# Tuning a helical minibinder against Treponema ribosomal protein bL21

The target is large ribosomal subunit protein bL21 from Treponema: MYALIEYKGKQYKVERGSSIVVDNISEVAPGGCIDVREVLMIGGEGLTRIGSPYLEGVGVRAVVGECFRSRKITVYKYKSKKDYHRTIGHRQWYTRLTVSDILGV

The starting minibinder has 63 residues: DEEDEELAELREMLEDFLTAFFEQVNNGGVSEEEVREKYERVFRFFYRNFPREEIEELMRELR

Modelled complex:
């Protein structure tokens, strides 16, 4: 059994015990819980429910993990050194959510 | 092979979704375009994971 959820404008496939990586969540400390009520679809095991756009009475509970970062490095262009006096790159902060339960099913 | 298994799961999800989608189109008295708009976010997820041509071919098969 799986759910398709929407979190901060993006869609994720989740199951109980699975993890997803989202943009950093600054409002919830690691170890905290969130409930995602924006459930688009529930499926698997011969059951399919599709919301309009969200299913009522359904939610996904997830545990917020430690934030982490990945470093995006703009591809180095060998033709122009002037463009590289301005460093093009930025750190992106992410949070891993671990799904503890899918509720209302 | 974990990637093959995940792709198989995503394909099954797509088939489940499209089966339910066409049941609504066929039984609901509304146009396919209206139902597509209603489920645009689910379609967005699948178009991100599969080539459009593959989804459209499956839609023709399941229609």
């Amino acid at each position: 059994m799986y759910a398709l959820i929407e979190y901060k404008g993006k869609q994720y496939k989740v199951e109980r015990g699975s993890s997803i990586v989202v943009d950093n969540i600054s409002e919830v400390a690691p170890g905290g819980c969130i409930d995602v009520r924006e459930v688009l679809m529930i499926g698997g095991e011969g059951l399919t429910r599709i919301g309009s756009p969200y299913l009522e009475g359904v939610g996904v509970r997830a545990v917020v993990g430690e934030c982490f970062r990945s470093r995006k490095i703009t591809v180095y262009k060998y033709k122009s050194k002037k463009d590289y006096h301005r460093t093009i790159g930025h750190r992106q902060w992410y949070t891993r959510l671990t799904v503890s339960d899918i509720l209302g099913v | 092979d974990e990637e093959d298994e995940e792709l198989a799961e995503l394909r099954e999800m797509l088939e489940d979704f499209l089966t339910a989608f066409f049941e609504q189109v066929n039984n609901g008295g509304v146009s396919e375009e209206e139902v597509r708009e209603k489920y645009e976010r689910v379609f967005r997820f699948f178009y991100r994971n599969f080539p459009r041509e593959e989804i459209e071919e499956l839609m023709r098969e399941l229609r």

The site consists mostly of target strands. Tyr2, Leu4, Leu40, Met41 and Ile50 offer nonpolar surface, while Glu6, Gln11, Lys13 and the loop residues Ser52 and Tyr54 offer polar partners. Binder helix 1 lies against target Tyr2, Lys13, Met41 and Ile50, and helix 2 runs from the Ser52 loop across Leu4 to Gln11.

All structures and changes in binding described here are predictions, with no measurement behind them. Each candidate mutates the current lead, meaning the best binder so far, and its mutations are kept only if it ranks higher.

## The nonpolar faces of the helices

Phe17Asn + Lys38Ile ranks far lower than the starting design. Originally, binder Phe17 rests on target Met41 and Ile50, while binder Lys38 touches and hydrogen-bonds to target Ser52. The mutant cannot be placed reliably on the target. A small amide is probably a poor cover for that greasy patch, and an isoleucine side chain cannot donate a hydrogen bond, so either mutation could be responsible.

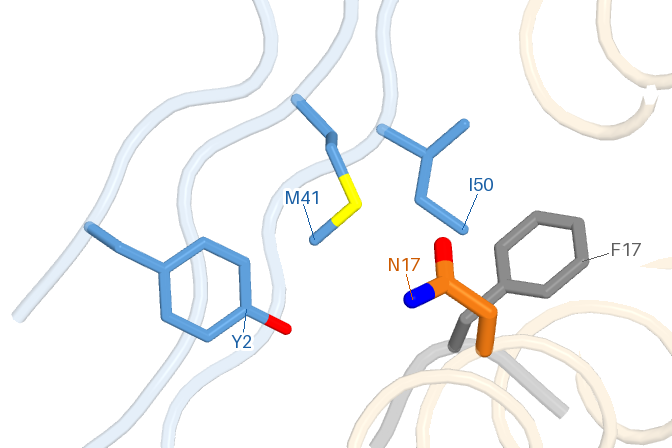
Phe17Asn is shown with the old side chain in gray, the new one in orange, and target Tyr2, Met41 and Ile50 in blue. Only one of the repeated predictions is pictured each time, with dashes for its possible hydrogen bonds; the description keeps to bonds found in a majority of the models.

Ala20Leu + Phe45Ser + Arg48Tyr is less likely to bind than the start, by the model. In the starting binder, Ala20 meets target Ile50, Phe45 covers target Leu4 and Gln11, and Arg48 hydrogen-bonds to that same Gln11. No dependable binding mode emerges for the candidate. Serine offers almost none of the ring's packing surface, which is a plausible cost, but the three effects cannot be separated.

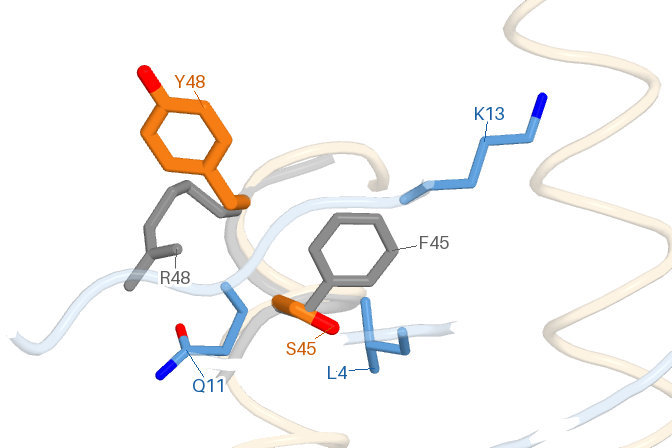
Phe45Ser and Arg48Tyr appear near target Leu4, Gln11 and Lys13, with the variant laid onto the earlier pose.

With Met13Glu + Phe45Leu, the ranking falls far below the start. Binder Met13 had been lying against target Tyr2 and Lys13, and the candidate's placement is now uncertain. Glutamate beside a lysine may look attractive, but partly burying a carboxylate means stripping away its water. That penalty, the smaller side chain at binder position 45, or both could explain the drop.

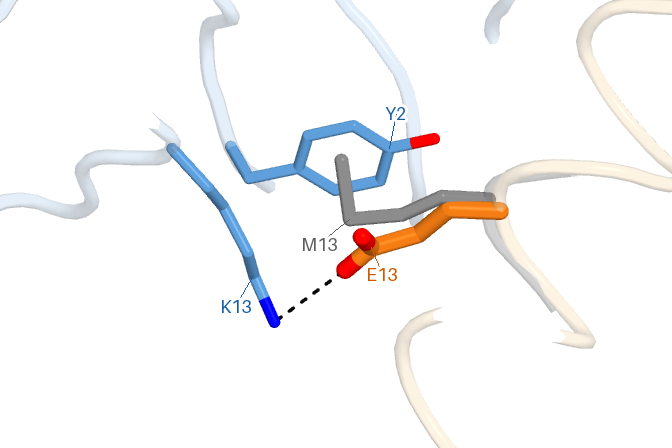
Met13Glu is shown beside target Tyr2 and Lys13.

## Helix 1, from target Lys13 to Thr48

Glu9Lys + Met13Val ranks about level with the start and is not kept. Binder Glu9 had a salt bridge to target Lys13 but also sat near the like charge of target Glu15, whereas Lys9 only grazes Lys13. Binder Val13 retains the contacts with target Tyr2 and Lys13 and adds Met41. Elsewhere, binder Ala20 reaches target Thr48, and binder Arg41 loses its packing against target Glu6. A smaller nonpolar residue seems acceptable at position 13.

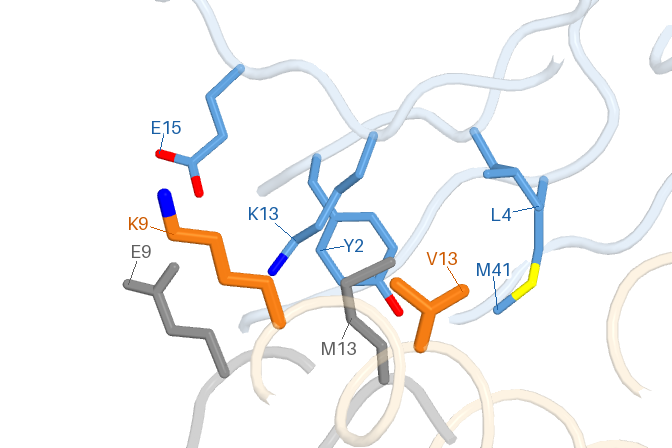
Met13Val and Glu9Lys are drawn with target Tyr2, Leu4, Lys13, Glu15 and Met41.

Asp16Glu + Phe22Tyr is about as likely to bind as the start, by the model, so the start remains the current lead. Binder Glu16 keeps aspartate's hydrogen bond to target Tyr2 and, being one carbon longer, also reaches the backbone of target Gly44. Binder position 22 has no lasting target contact with either ring. An extra hydrogen bond does not necessarily lift a design.

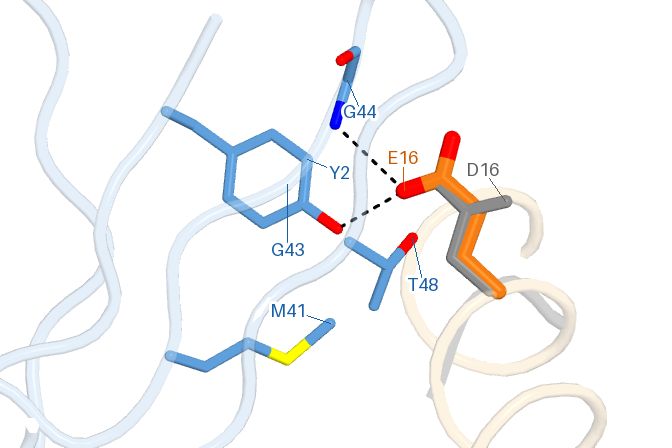
Asp16Glu is shown among target Tyr2, Met41, Gly43, Gly44 and Thr48.

Asp16Glu + Ala20Val ranks higher than the start and becomes the current lead. Binder Glu16 still hydrogen-bonds to target Tyr2, and binder Val20 covers target Thr48 as well as the Ile50 that alanine touched. Valine's extra methyl groups plausibly fill spare room there. The previous candidate's level result with Glu16 points toward valine, although neither mutation is tested alone.

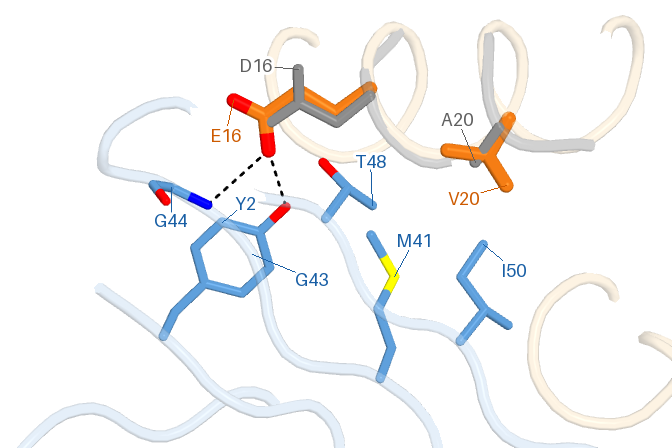
Asp16Glu and Ala20Val are drawn with target Tyr2, Met41, Gly44, Thr48 and Ile50.

Val20Leu + Lys38His comes in lower than the current lead. Binder Leu20 touches target Thr48 and Ile50 just as valine does, and binder His38, like lysine, lies against target Ser52. Binder Glu16 even gains a hydrogen bond to Thr48, so the contacts do not account for the decline.

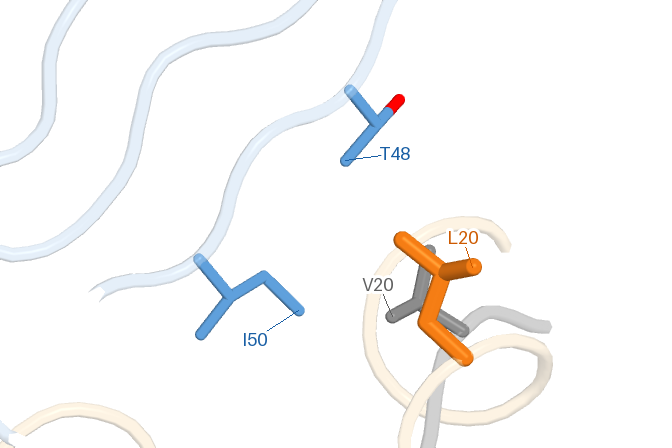
Val20Leu is shown against target Thr48 and Ile50.

## Helix 2 and the polar rim

Glu16Lys + Val42Trp leaves the ranking essentially unchanged and is set aside. Binder position 16 trades its hydrogen bond to target Tyr2 for a hydrogen bond and packing with Thr48. Where binder Val42 touched target Leu4, tryptophan spreads over target Leu40, Ile50, Gly51 and Pro53. The binder's own Glu6 gains a salt bridge to target Lys13, and its Glu9 settles against target Tyr2 and Lys13. However, binder Phe17 loses target Met41 and Ile50, and binder Val20 loses target Thr48, so gains and losses may cancel.

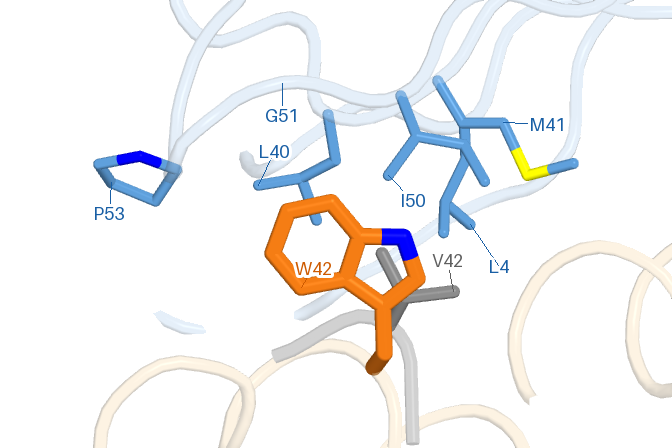
Val42Trp is drawn with target Leu4, Leu40, Met41, Ile50, Gly51 and Pro53.

By the model, Glu16Asp + Arg41Glu is less likely to bind than the current lead. Binder Arg41 forms a salt bridge with target Glu6, hydrogen-bonds to target Tyr54 and leans on target Leu40. Glutamate keeps only the Leu40 packing and puts a negative charge beside Glu6, making repulsion a reasonable suspect. The shorter binder Asp16 also loses the hydrogen bond to target Tyr2, which may contribute.

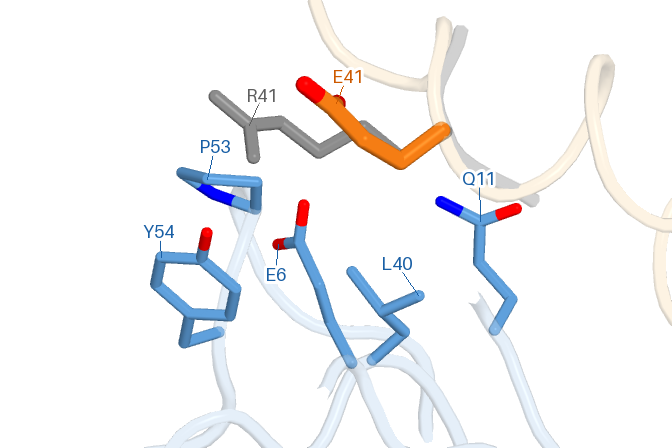
Arg41Glu is shown with target Glu6, Gln11, Leu40, Pro53 and Tyr54.

Met13Val + Glu16Lys + Arg48Tyr ranks below the current lead. Binder Val13 again meets target Tyr2, Lys13 and Met41, but binder Lys16 gives up the Tyr2 hydrogen bond and merely brushes target Thr48. Binder Tyr48 touches target Val75 in place of arginine's hydrogen bonds to the side chain and backbone of target Gln11. Binder Arg41 gains packing with target Tyr54, while binder Val20 and Val42 lose target Thr48 and Leu4, respectively. Several modest losses may be adding up.

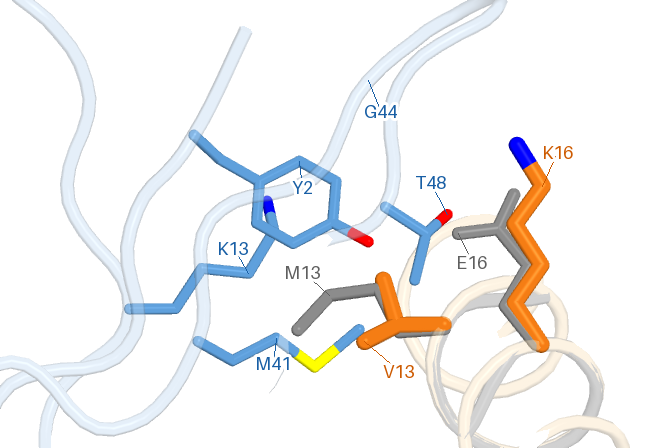
Met13Val and Glu16Lys appear with target Tyr2, Lys13, Met41, Gly44 and Thr48, with the old binder laid onto the new pose.

## Around target Leu4 and Lys13, and the binder's periphery

Glu9Gly + Glu40Arg is more likely to bind, by the model, and takes over as the current lead. Glycine removes both the salt bridge to target Lys13 and the like-charge approach to target Glu15. Binder position 40 makes no stable target contact before or after. Binder Met13 now extends its packing to target Leu4 and Met41, while binder Arg41 loses its hydrogen bond to target Tyr54. Better seating of the methionine may outweigh the polar losses, though it is unclear which mutation brings it about.

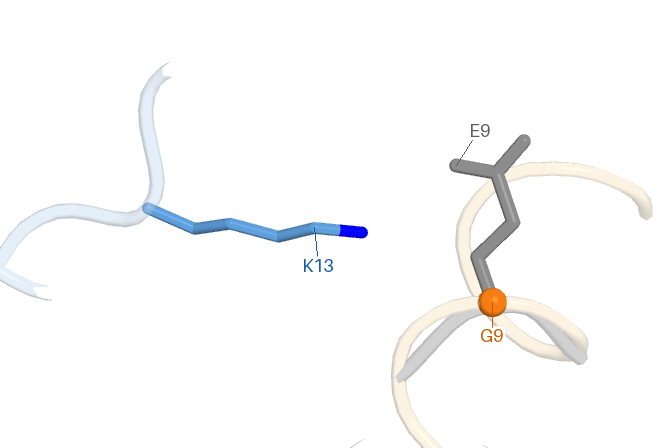
Glu9Gly is shown near target Lys13, with the old binder laid onto the new pose.

Met13Gln + Asn49Thr ranks far lower than this new lead. Binder Met13 had been nestled among target Tyr2, Leu4, Lys13 and Met41, whereas binder Asn49 had no regular target partner. The candidate yields no trustworthy complex. Glutamine is close to methionine in size and carries no charge, so, taken with the glutamate result, this suggests that polarity at position 13 is a problem. A contribution from Thr49 cannot be excluded.

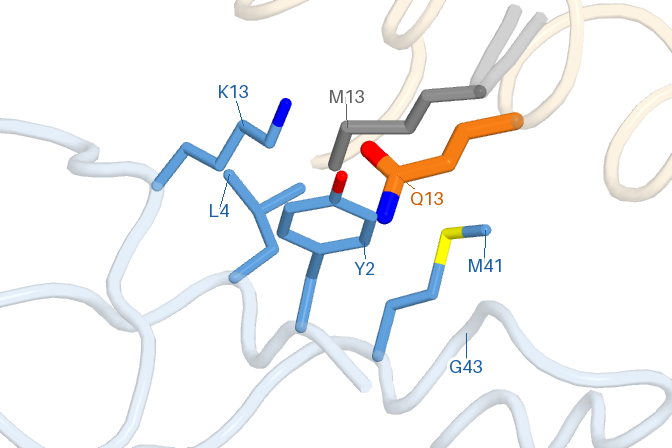
Met13Gln is drawn among target Tyr2, Leu4, Lys13, Met41 and Gly43.

Glu15Arg + Leu18Ala + Val35Leu moves above the current lead, and all three mutations carry forward. None of these binder positions contacts the target consistently in either form, although binder Phe45 gains packing against target Lys13. Altered helix packing or overall charge might be involved, but direct contacts do not explain the gain.

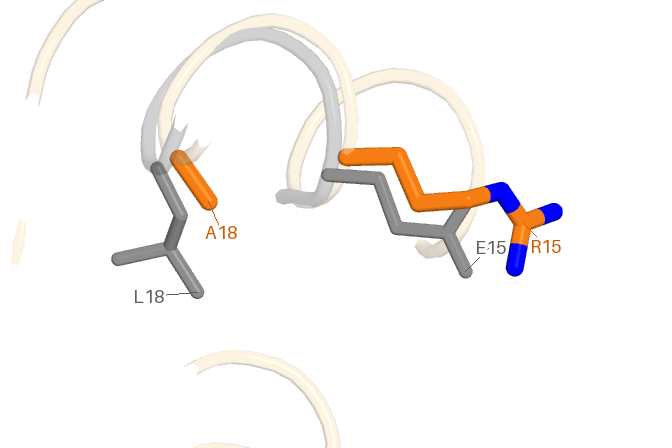
Glu15Arg and Leu18Ala are shown with no target residue close enough to draw.

For Met13Val + Tyr39Asp, the predicted likelihood of binding is about the same, and the current lead stays. Binder Val13 keeps target Tyr2, Lys13 and Met41 but loses Leu4. Binder Tyr39 had rested on target Ile50, which aspartate only skims, along with Gly51. Possibly in compensation, binder Lys38 hydrogen-bonds to the Gly51 backbone, binder Val42 reaches target Leu40, and binder Phe45 reaches target Tyr12.

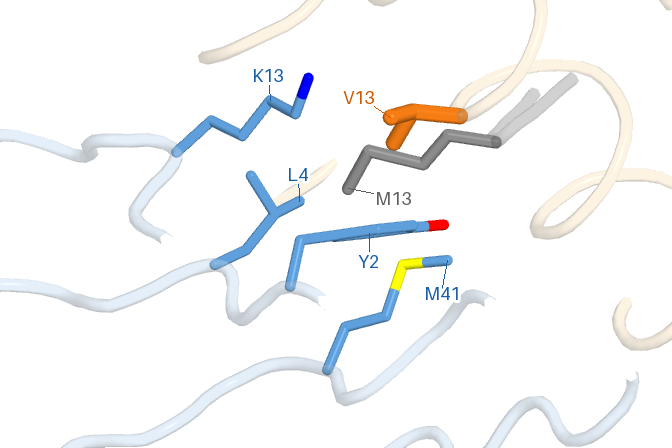
Met13Val is shown with target Tyr2, Leu4, Lys13 and Met41.

Leu10Gly + Phe45Leu is far less likely to bind than the current lead, by the model. Binder position 10 loses its faint contact with target Lys13, and binder Leu45 keeps target Leu4 and Gln11 but also loses Lys13. The binder shifts, so that its Tyr39 and Arg41 gain contacts along the target loop from Gly51 to Pro53, while its Arg41 and Val42 leave target Leu40 and Leu4, respectively. Losing the ring may unseat helix 2, and a second glycine beside binder Gly9 may weaken helix 1.

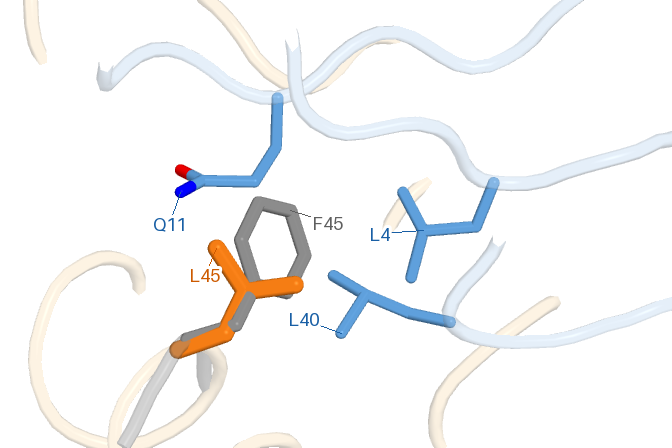
Phe45Leu appears with target Leu4, Gln11 and Leu40, with the old binder laid onto the new pose.

Asp1Ser + Thr19Arg ranks higher than the current lead and replaces it. Binder position 1 sits in a loop with no lasting target contact either way. Binder Thr19 had none either, and arginine makes only a glancing approach to target Thr48. The pair makes the binder less negative, but the contacts offer no clear explanation.

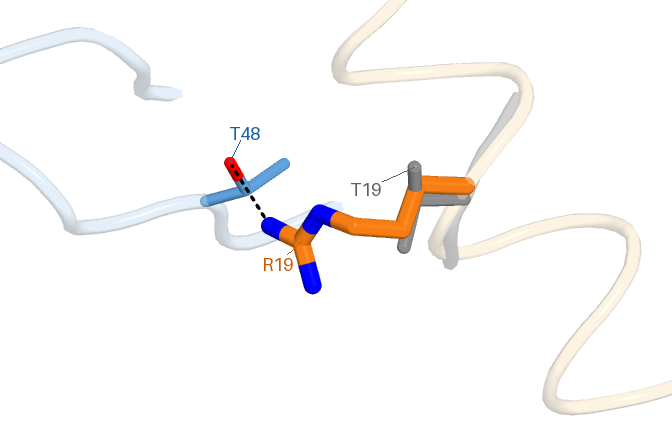
Thr19Arg is shown near target Thr48.

## The interface as a whole

The best design overall ranks far higher than the start and has a confidently predicted interface. It carries Asp1Ser + Glu9Gly + Glu15Arg + Asp16Glu + Leu18Ala + Thr19Arg + Ala20Val + Val35Leu + Glu40Arg.

Its sequence is: SEEDEELAGLREMLREFARVFFEQVNNGGVSEEELREKYRRVFRFFYRNFPREEIEELMRELR

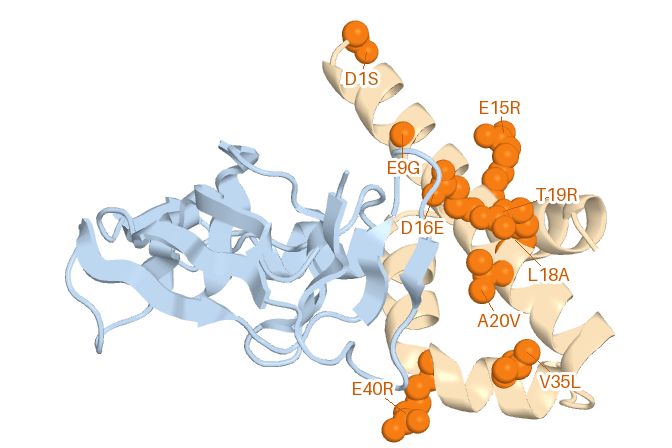
The final complex shows the target in pale blue and the binder in pale orange, with side chains that differ from the start as orange spheres.

The predictions favor a nonpolar binding face shared between the helices, though each preference is inferred from mutations made in groups. On helix 1, Met13 covers target Tyr2, Leu4, Lys13 and Met41, with valine a tolerable substitute. Binder Phe17 covers target Met41 and Ile50, and a compact valine at position 20 suits target Thr48 and Ile50. On helix 2, Phe45 lays an aromatic ring across target Leu4, Gln11, Tyr12 and Lys13. Binder Tyr39 and Val42 add packing but appear more open to change.

Around that face, the favored binder has glutamate at 16, reaching target Tyr2, Thr48 and the Gly44 backbone, lysine at 38 for target Ser52, and arginine at 41 opposite target Glu6. The salt bridge from binder position 9 appears dispensable, and positions outside the interface are worth varying.

In the binder, the predictions argue against polar residues at 13 or 17, losing the ring at 45, and a negative charge at 41. Leucine at 20, tyrosine at 48 and consecutive glycines in helix 1 also deserve caution, since they appear only in candidates that rank lower.